Student: A lone tyrosine stands out in this site, on a strand among mostly small or greasy residues. The target is the tail terminator from Nocardioides: MPEISRRLVAVAVATRLVGVTNATGYVGKVSALSGLPGVTGTPDSPPVKSASDARVKPYFVLFPGAGTPGPETDLGDSVVDLDLPFQLTVAGGDLYDVLALADRVHAALHRWAPVVDGHQCGPLRVPPGYAPGVVLTDRDFTPHRLYTPLQYQLTAHT

The starting design is an 86-residue minibinder: SLEERGDKLKERFKEVYEKIEAEKDPDKKMDLVMYAFRIKEFLLGAGYTQHAEPDGYSFKPNEDLSEKEVEKGEKYLKEMDEKENQ

Structure prediction before any mutation:
Amino acid sequence: MPEISRRLVAVAVATRLVGVTNATGYVGKVSALSGLPGVTGTPDSPPVKSASDARVKPYFVLFPGAGTPGPETDLGDSVVDLDLPFQLTVAGGDLYDVLALADRVHAALHRWAPVVDGHQCGPLRVPPGYAPGVVLTDRDFTPHRLYTPLQYQLTAHT
Amino acid sequence: SLEERGDKLKERFKEVYEKIEAEKDPDKKMDLVMYAFRIKEFLLGAGYTQHAEPDGYSFKPNEDLSEKEVEKGEKYLKEMDEKENQ
């Protein structure tokens, strides 16, 4: 009996997010990506608005979660039913950039169901009981960055 | 110019984006996704701002870019072009 692949579902969600406009995207952490010639980066160094405006351009970080298996009814303890969480940190250099990117991420993910071979994925939804977060200030950067966490989850079955 | 060299990266992004949809190997698909994010990082880092347009792929240089920023962006995109043509 095939099991749910957390990796395949995460790849589908990341694929969906490539279409979110006017933002850099990261998975797991902000870091330079290997493989492009002549580019070296430091962690936490997304693009800024300009040489004269060092406020960060909008970006997000996708954090796929391991999820919670369904009831333990499978004799082999196979994972055939899984609640998968996905958190996105949405960040930017000012409040309206963060809110606008949060709206674009929400439009991409809310009630959208990944298509993954061998899986039946429900639509991504905000978890029950999750209260929308305020926009927070990250004072470890100068200029400060603003950010807010967004949370989604889906159920997946074989 | 920045705009001319940026046109090549914009087309590269479009090509990669289309390849993602066709890719069946999840490891290769994720590599393409990360490459697409990296191309957007380069364009945004080179001073482009992506604008909403009917096709969803339009990038424009920031009008406030200084001459130094333009030169840096052009050099950055030129180096990327040269590596892709090897």

Tutor: That tyrosine is Y26, and the site also spans a target helix and several loops. Every structure and binding outcome here is computed, not measured. Each step is compared with the current lead, the best design so far.

Student: I'm tempted to skip Y35→I with Q50→M. Binder Y35 has no steady contact, while Q50, on a strand, meets target T21 and hydrogen-bonds to N22. Would I miss a better binder?

Tutor: Yes, it is predicted to bind better and becomes the current lead. M50 keeps the backbone bond to N22 and lies against target G19 and T21, while I35 makes no steady contact. Methionine may suit that shallow surface, but the replacements share the credit.

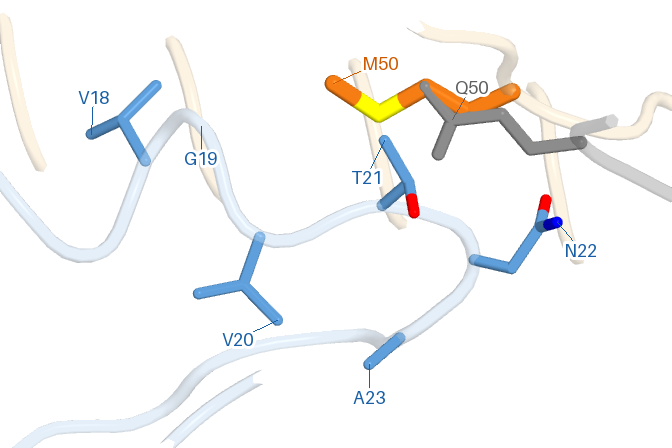
Q50→M near target G19, T21 and N22, with the old side chain gray, the new one orange and target residues blue. In every panel, a dashed line is a polar contact in that particular model; the discussion ignores those that don't recur across predictions.

Student: In the binder's second helix, F37 rests against target L17, V18, G25 and F60, and K40 hydrogen-bonds to the backbone of V18, V20 and A23. Does F37→L with K40→D gain or lose affinity?

Tutor: It likely loses a great deal, and no reliable bound arrangement emerges. Leucine may underfill the hydrophobic patch, and aspartate cannot donate hydrogen bonds to backbone carbonyls.

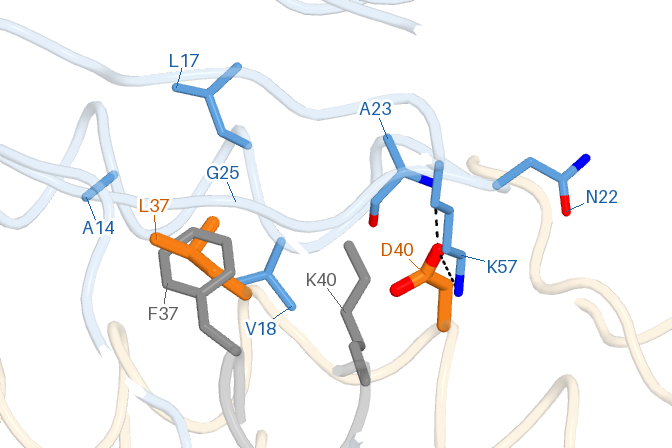
F37→L and K40→D near target L17, V18 and A23.

Student: Binder E41 touches target T24, Y26 and P47 and hydrogen-bonds to Y26; binder Y76 has no steady partner. Does E41→P with Y76→L weaken binding?

Tutor: Yes, severely, in the prediction. P41 keeps T24 and P47 but loses Y26, and L76 finds no partner. Proline cannot replace that hydrogen bond and probably strains the helix.

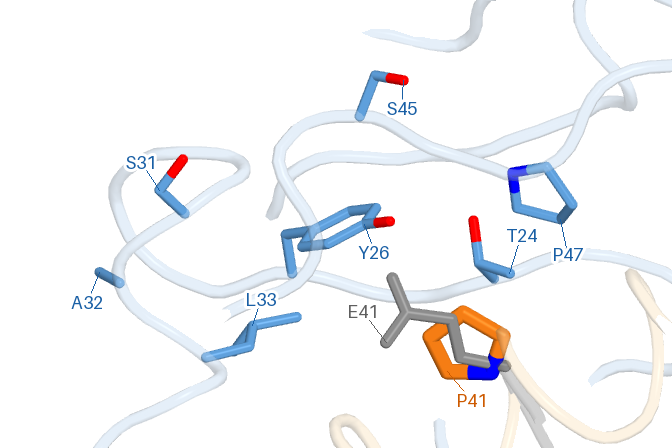
E41→P near target T24, Y26 and P47.

Student: What is expected of F13→L with G47→P? F13, in the binder's first helix, leans on target V18, and G47, in a loop, grazes target K57.

Tutor: Binding is likely much impaired. Neither new residue holds a contact, the binder shifts, and M50 leaves target G19. Proline may distort the loop, or leucine may support the helices less well.

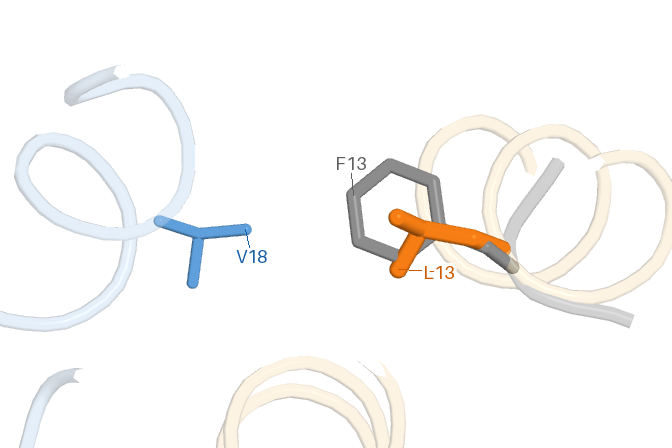
F13→L beside target V18.

Student: Should I order F37→E with K40→M, replacing the ring on the hydrophobic patch and the lysine at the target's backbone? Is it better or worse?

Tutor: Far worse by prediction, with no dependable placement of the binder. Burying glutamate among greasy residues is probably costly, and methionine lacks lysine's hydrogen-bonding amine.

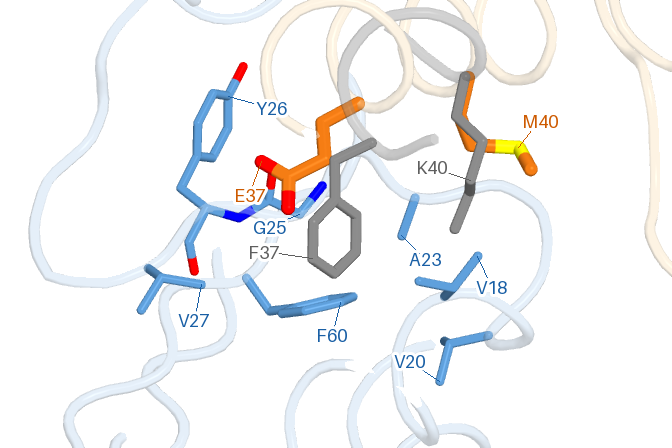
F37→E and K40→M, with the variant laid onto the earlier design's pose, near target V18, V20 and F60.

Student: Binder K29 touches target V11, F42 touches target L36, and Y57 meets target G19 and T21, bonding to G19's backbone. Would K29→T, F42→Y and Y57→V loosen the hold?

Tutor: No, the predicted hold is about the same, and the current lead stays. T29 still reaches V11, Y42 loses L36, and V57 only brushes G19. Those lost contacts seem dispensable, unless the effects cancel.

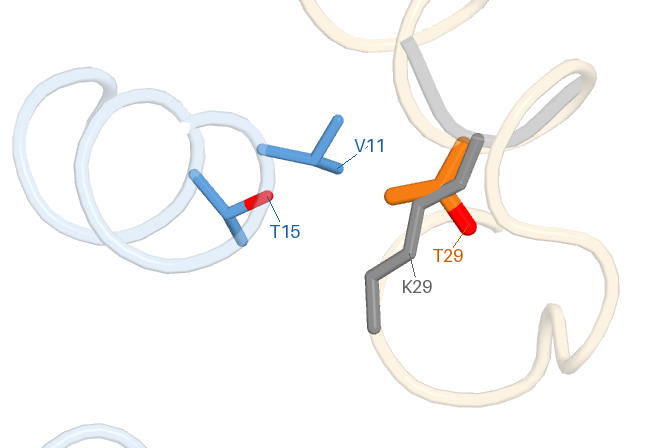
K29→T near target V11 and T15.

Student: Would I miss anything by dropping Y17→R, D27→E and A52→V? Binder Y17 rests on target V18, D27 forms a salt bridge with target R7, and A52 skims target T21.

Tutor: Yes, predicted binding improves, and all three join the current lead. R17, E27 and V52 each touch the same partner only lightly, so the contacts don't explain the gain.

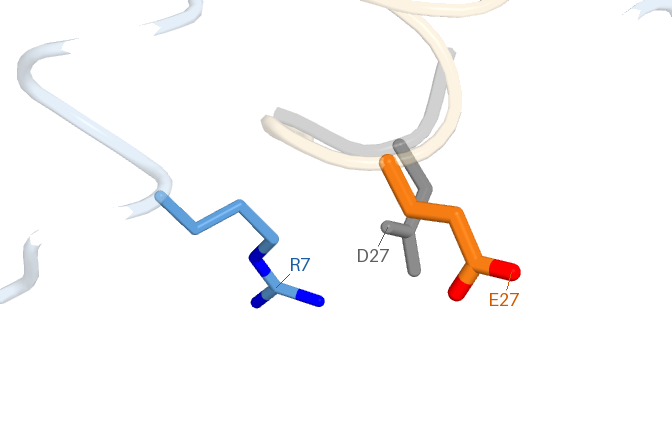
D27→E beside target R7.

Student: Binder D31 touches target P37. Binder L44 covers target N22, A23 and T24, and its backbone bonds to K57. Is affinity likely to rise or fall with D31→P and L44→V?

Tutor: It likely falls sharply. P31 loses its contact, and V44 keeps T24 and K57 but not N22 or A23. Valine has less reach, and both replacements are poor helix formers, which may unsettle the binding helix.

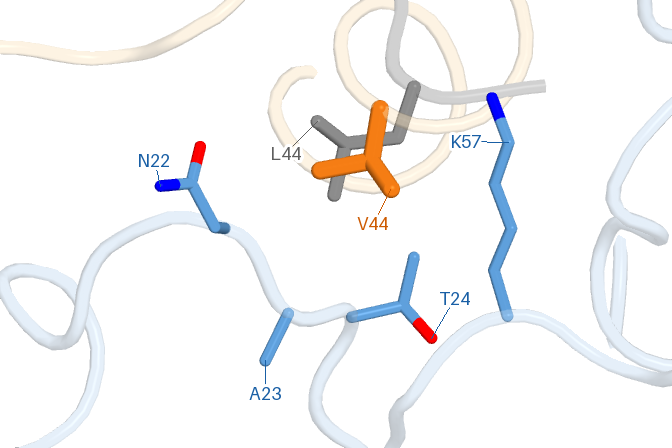
L44→V near target N22, A23, T24 and K57.

Student: Binder M34 touches target V27, while M50 lies on target G19 and T21 and bonds to N22. Does M34→T with M50→H weaken binding?

Tutor: Yes, the prediction is weaker. T34 loses V27, and H50 trades G19 for more contact with N22, much like the original glutamine. Lost nonpolar contact at either position could be responsible.

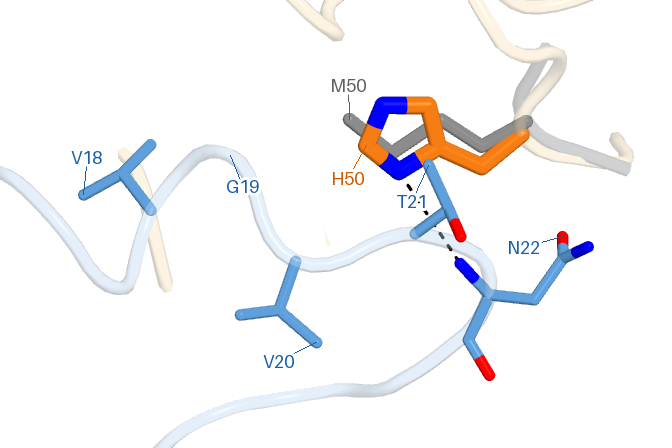
M50→H near target G19, T21 and N22.

Student: How should F37→M, K40→F and L44→Q compare? These binder positions meet the hydrophobic patch, the backbone beside it, and target N22 to T24, respectively.

Tutor: Binding is likely far poorer, and the model cannot settle on a complex. Methionine lacks the flat ring, phenylalanine cannot donate lysine's bonds, and glutamine is polar. Any of these might contribute.

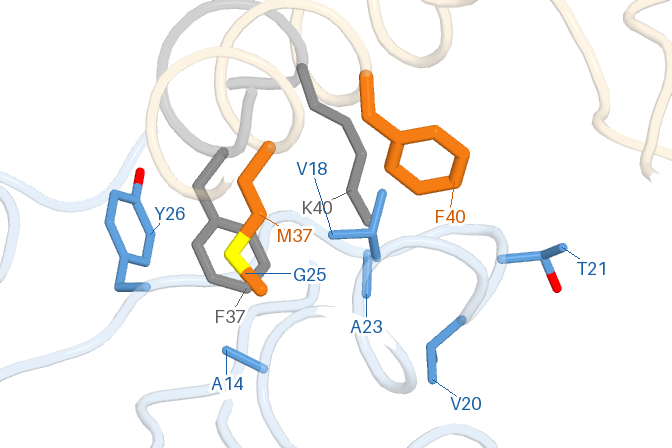
F37→M and K40→F near target V18, V20, A23 and G25.

Student: K83, in the binder's last helix, only grazes target V39. If I order K83→E, is it better or worse?

Tutor: Worse; predicted binding drops. E83 has no steady contact, but losing so faint a touch explains little. Reversing the charge might affect the binder's helix or longer-range electrostatics.

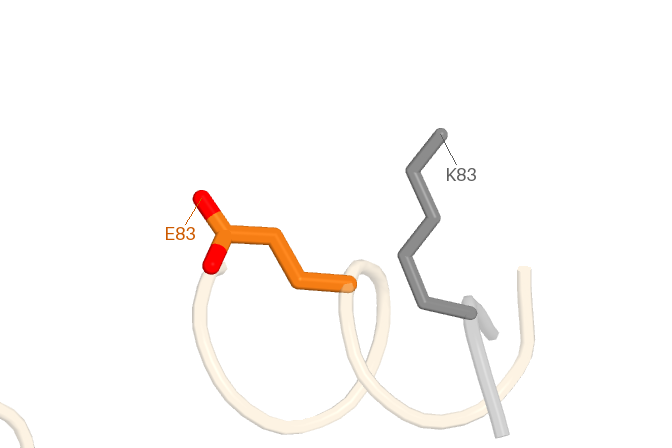
K83→E, with the old binder laid onto the new pose and no target residue close enough to be drawn.

Student: Binder D31 meets target P37, and binder F37 occupies the patch by target L17 and F60. Would D31→E with F37→K loosen the hold?

Tutor: Yes, the modelled hold loosens greatly, leaving no trustworthy pose. K40 is retained here, so changing it is not required for such a collapse. A charge in the greasy patch is the likelier culprit, though E31 isn't cleared.

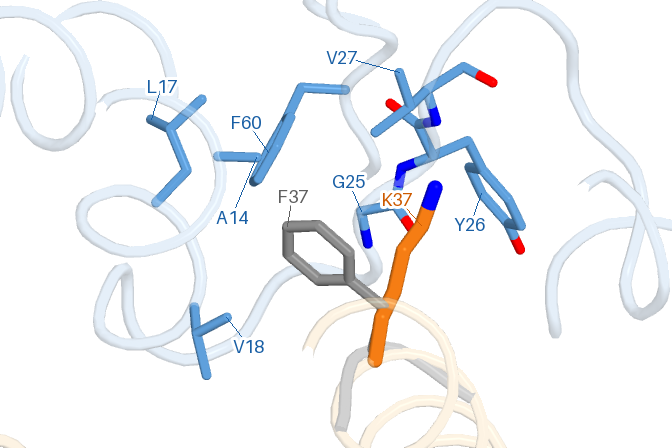
F37→K, with the variant laid onto the earlier design's pose, near target L17, V18 and F60.

Student: Binder M30 touches target V11 and A14, V33 touches A14 and T15, and Y76 now reaches target V39. Would dropping M30→Y, V33→T and Y76→V cost me a better binder?

Tutor: No, predicted binding declines steeply. The binder shifts, Y30 keeps only V11, and V76 loses V39. T33 stays on A14 and hydrogen-bonds to T15, so a new bond is no guarantee. This face of the target helix may prefer nonpolar partners.

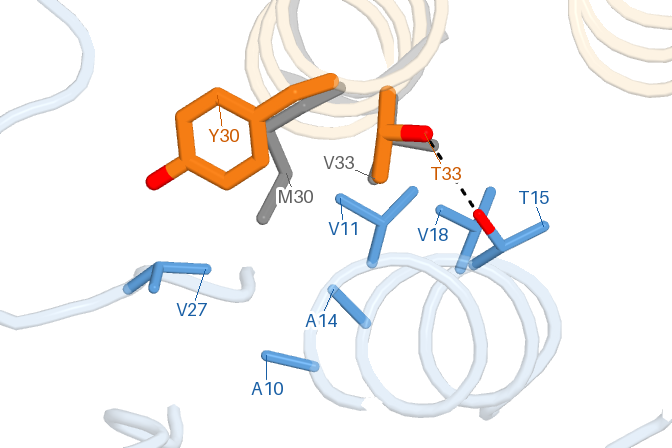
V33→T and M30→Y near target V11, A14 and T15.

Student: Binder F13 sits against target V18. Is F13→Y alone likely to gain or lose affinity?

Tutor: Likely to gain, and it becomes the current lead. Y13 hardly reaches V18, but the pose shifts: binder V33 gains target V18, L44 gains P47, and Y48 makes a backbone bond to K57. Meanwhile binder A36 and K40 let go of V18, and L44 of N22. Since leucine also gave up V18, the benefit probably comes from how the binder sits.

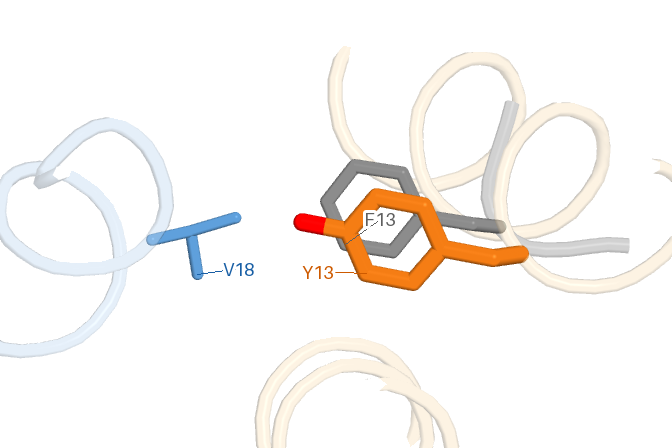
F13→Y beside target V18.

Student: Binder E41 bonds to target Y26, M50 meets target T21 and N22, and E63 touches target S50. Do E41→K, M50→L and E63→H weaken binding?

Tutor: Yes, by a wide predicted margin. K41 forms a salt bridge with target D44 but loses Y26, L50 keeps only T21, and H63 has no steady partner. Binder Y48 also loses its bond to target K57. The salt bridge apparently cannot offset all this.

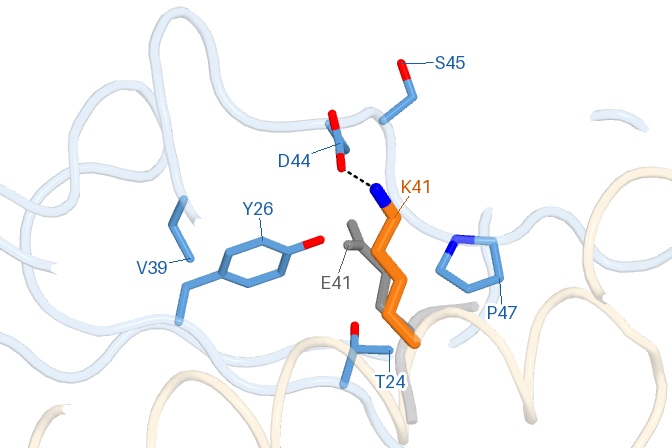
E41→K near target Y26, D44 and P47.

Student: What is the outlook for L44→I, Y48→H and N62→D? Binder L44 touches target A23, T24 and P47, both L44 and Y48 bond through their backbones to target K57, and N62 has no steady contact.

Tutor: Binding is likely impaired. I44 keeps leucine's contacts, H48 loses the K57 bond, and D62 remains unengaged. Binder E63 gains a salt bridge with K57, while M50 lies less closely on target N22. Subtle backbone repositioning may be the cost.

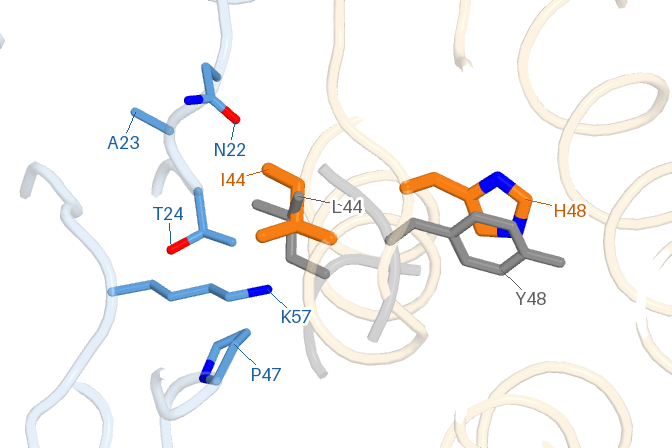
L44→I and Y48→H near target T24, P47 and K57.

Student: Would an order of F37→Y, T49→F and M50→F bind better or worse? Binder F37 fills its patch, T49 brushes target N22, and M50 meets T21 and N22.

Tutor: Much worse, as modelled. The pose shifts, and Y37 bonds to target A14's backbone and touches V18, G25 and V27, but leaves L17 and F60. F49 still just brushes N22, and F50 keeps only T21. The patch may not accommodate even a hydroxyl, though losing N22 could matter too.

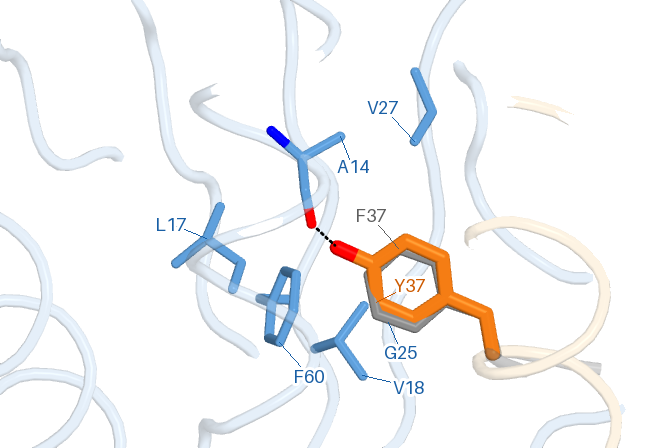
F37→Y near target A14, L17, V27 and F60.

Student: Would F37→T, T49→H and E63→T loosen the hold? The old binder residues touch the hydrophobic patch, target N22 faintly, and target S50, respectively.

Tutor: Yes, a large loss is predicted. None of the new residues keeps a steady contact, and as the binder moves, V33 leaves target A14 and T15, and L44 leaves T24. Threonine is probably too small and polar to anchor the helix.

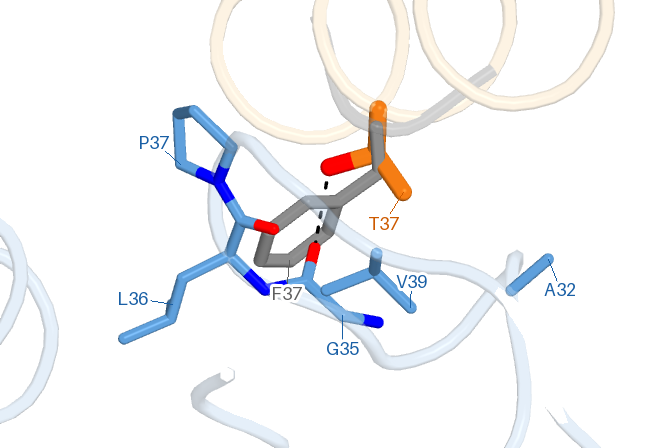
F37→T, with the old binder laid onto the new pose, near target L36, P37 and V39.

Student: Which design is best overall?

Tutor: The one carrying Y35→I, Q50→M, Y17→R, D27→E, A52→V and F13→Y, predicted to bind far better than the start: SLEERGDKLKERYKEVREKIEAEKDPEKKMDLVMIAFRIKEFLLGAGYTMHVEPDGYSFKPNEDLSEKEVEKGEKYLKEMDEKENQ

Its modelled interface is confident. In this complex, binder R17 rests on target V18, V52 rests on T21, and E27 forms a salt bridge with R7.

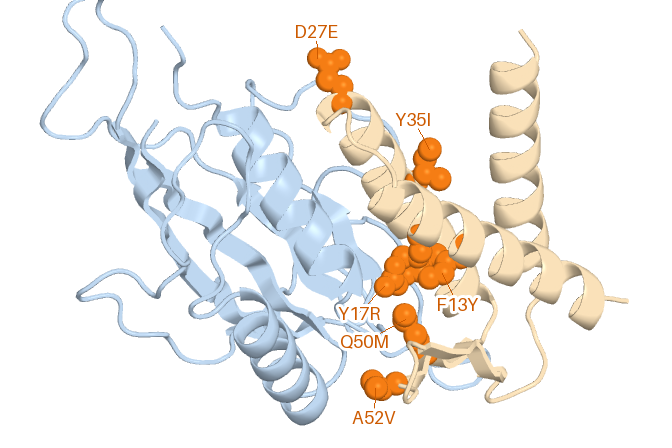
The whole final complex, with the target pale blue, the binder pale orange and side chains that differ from the start as orange spheres.

Student: So what does this target want from a binder?

Tutor: The predictions favor a helix with phenylalanine at binder position 37, against target L17, V18, G25 and F60. Every variant replacing it fares far worse, although none changes it alone. Around it, they favor nonpolar M30, V33 and M34 facing target V11, A14, T15 and V27, a donor like K40 for the backbone of V20 and A23, E41 bonding to Y26, and L44 over A23, T24 and P47.

Beyond that helix, they favor binder M50 and Y48, with backbone bonds to target N22 and K57 respectively, and tyrosine at 13, the only gain traced to a single replacement. They argue against charged, polar or smaller residues at 37, prolines in the binding helix, glutamate at 83, and giving up established contacts for a new hydrogen bond or salt bridge.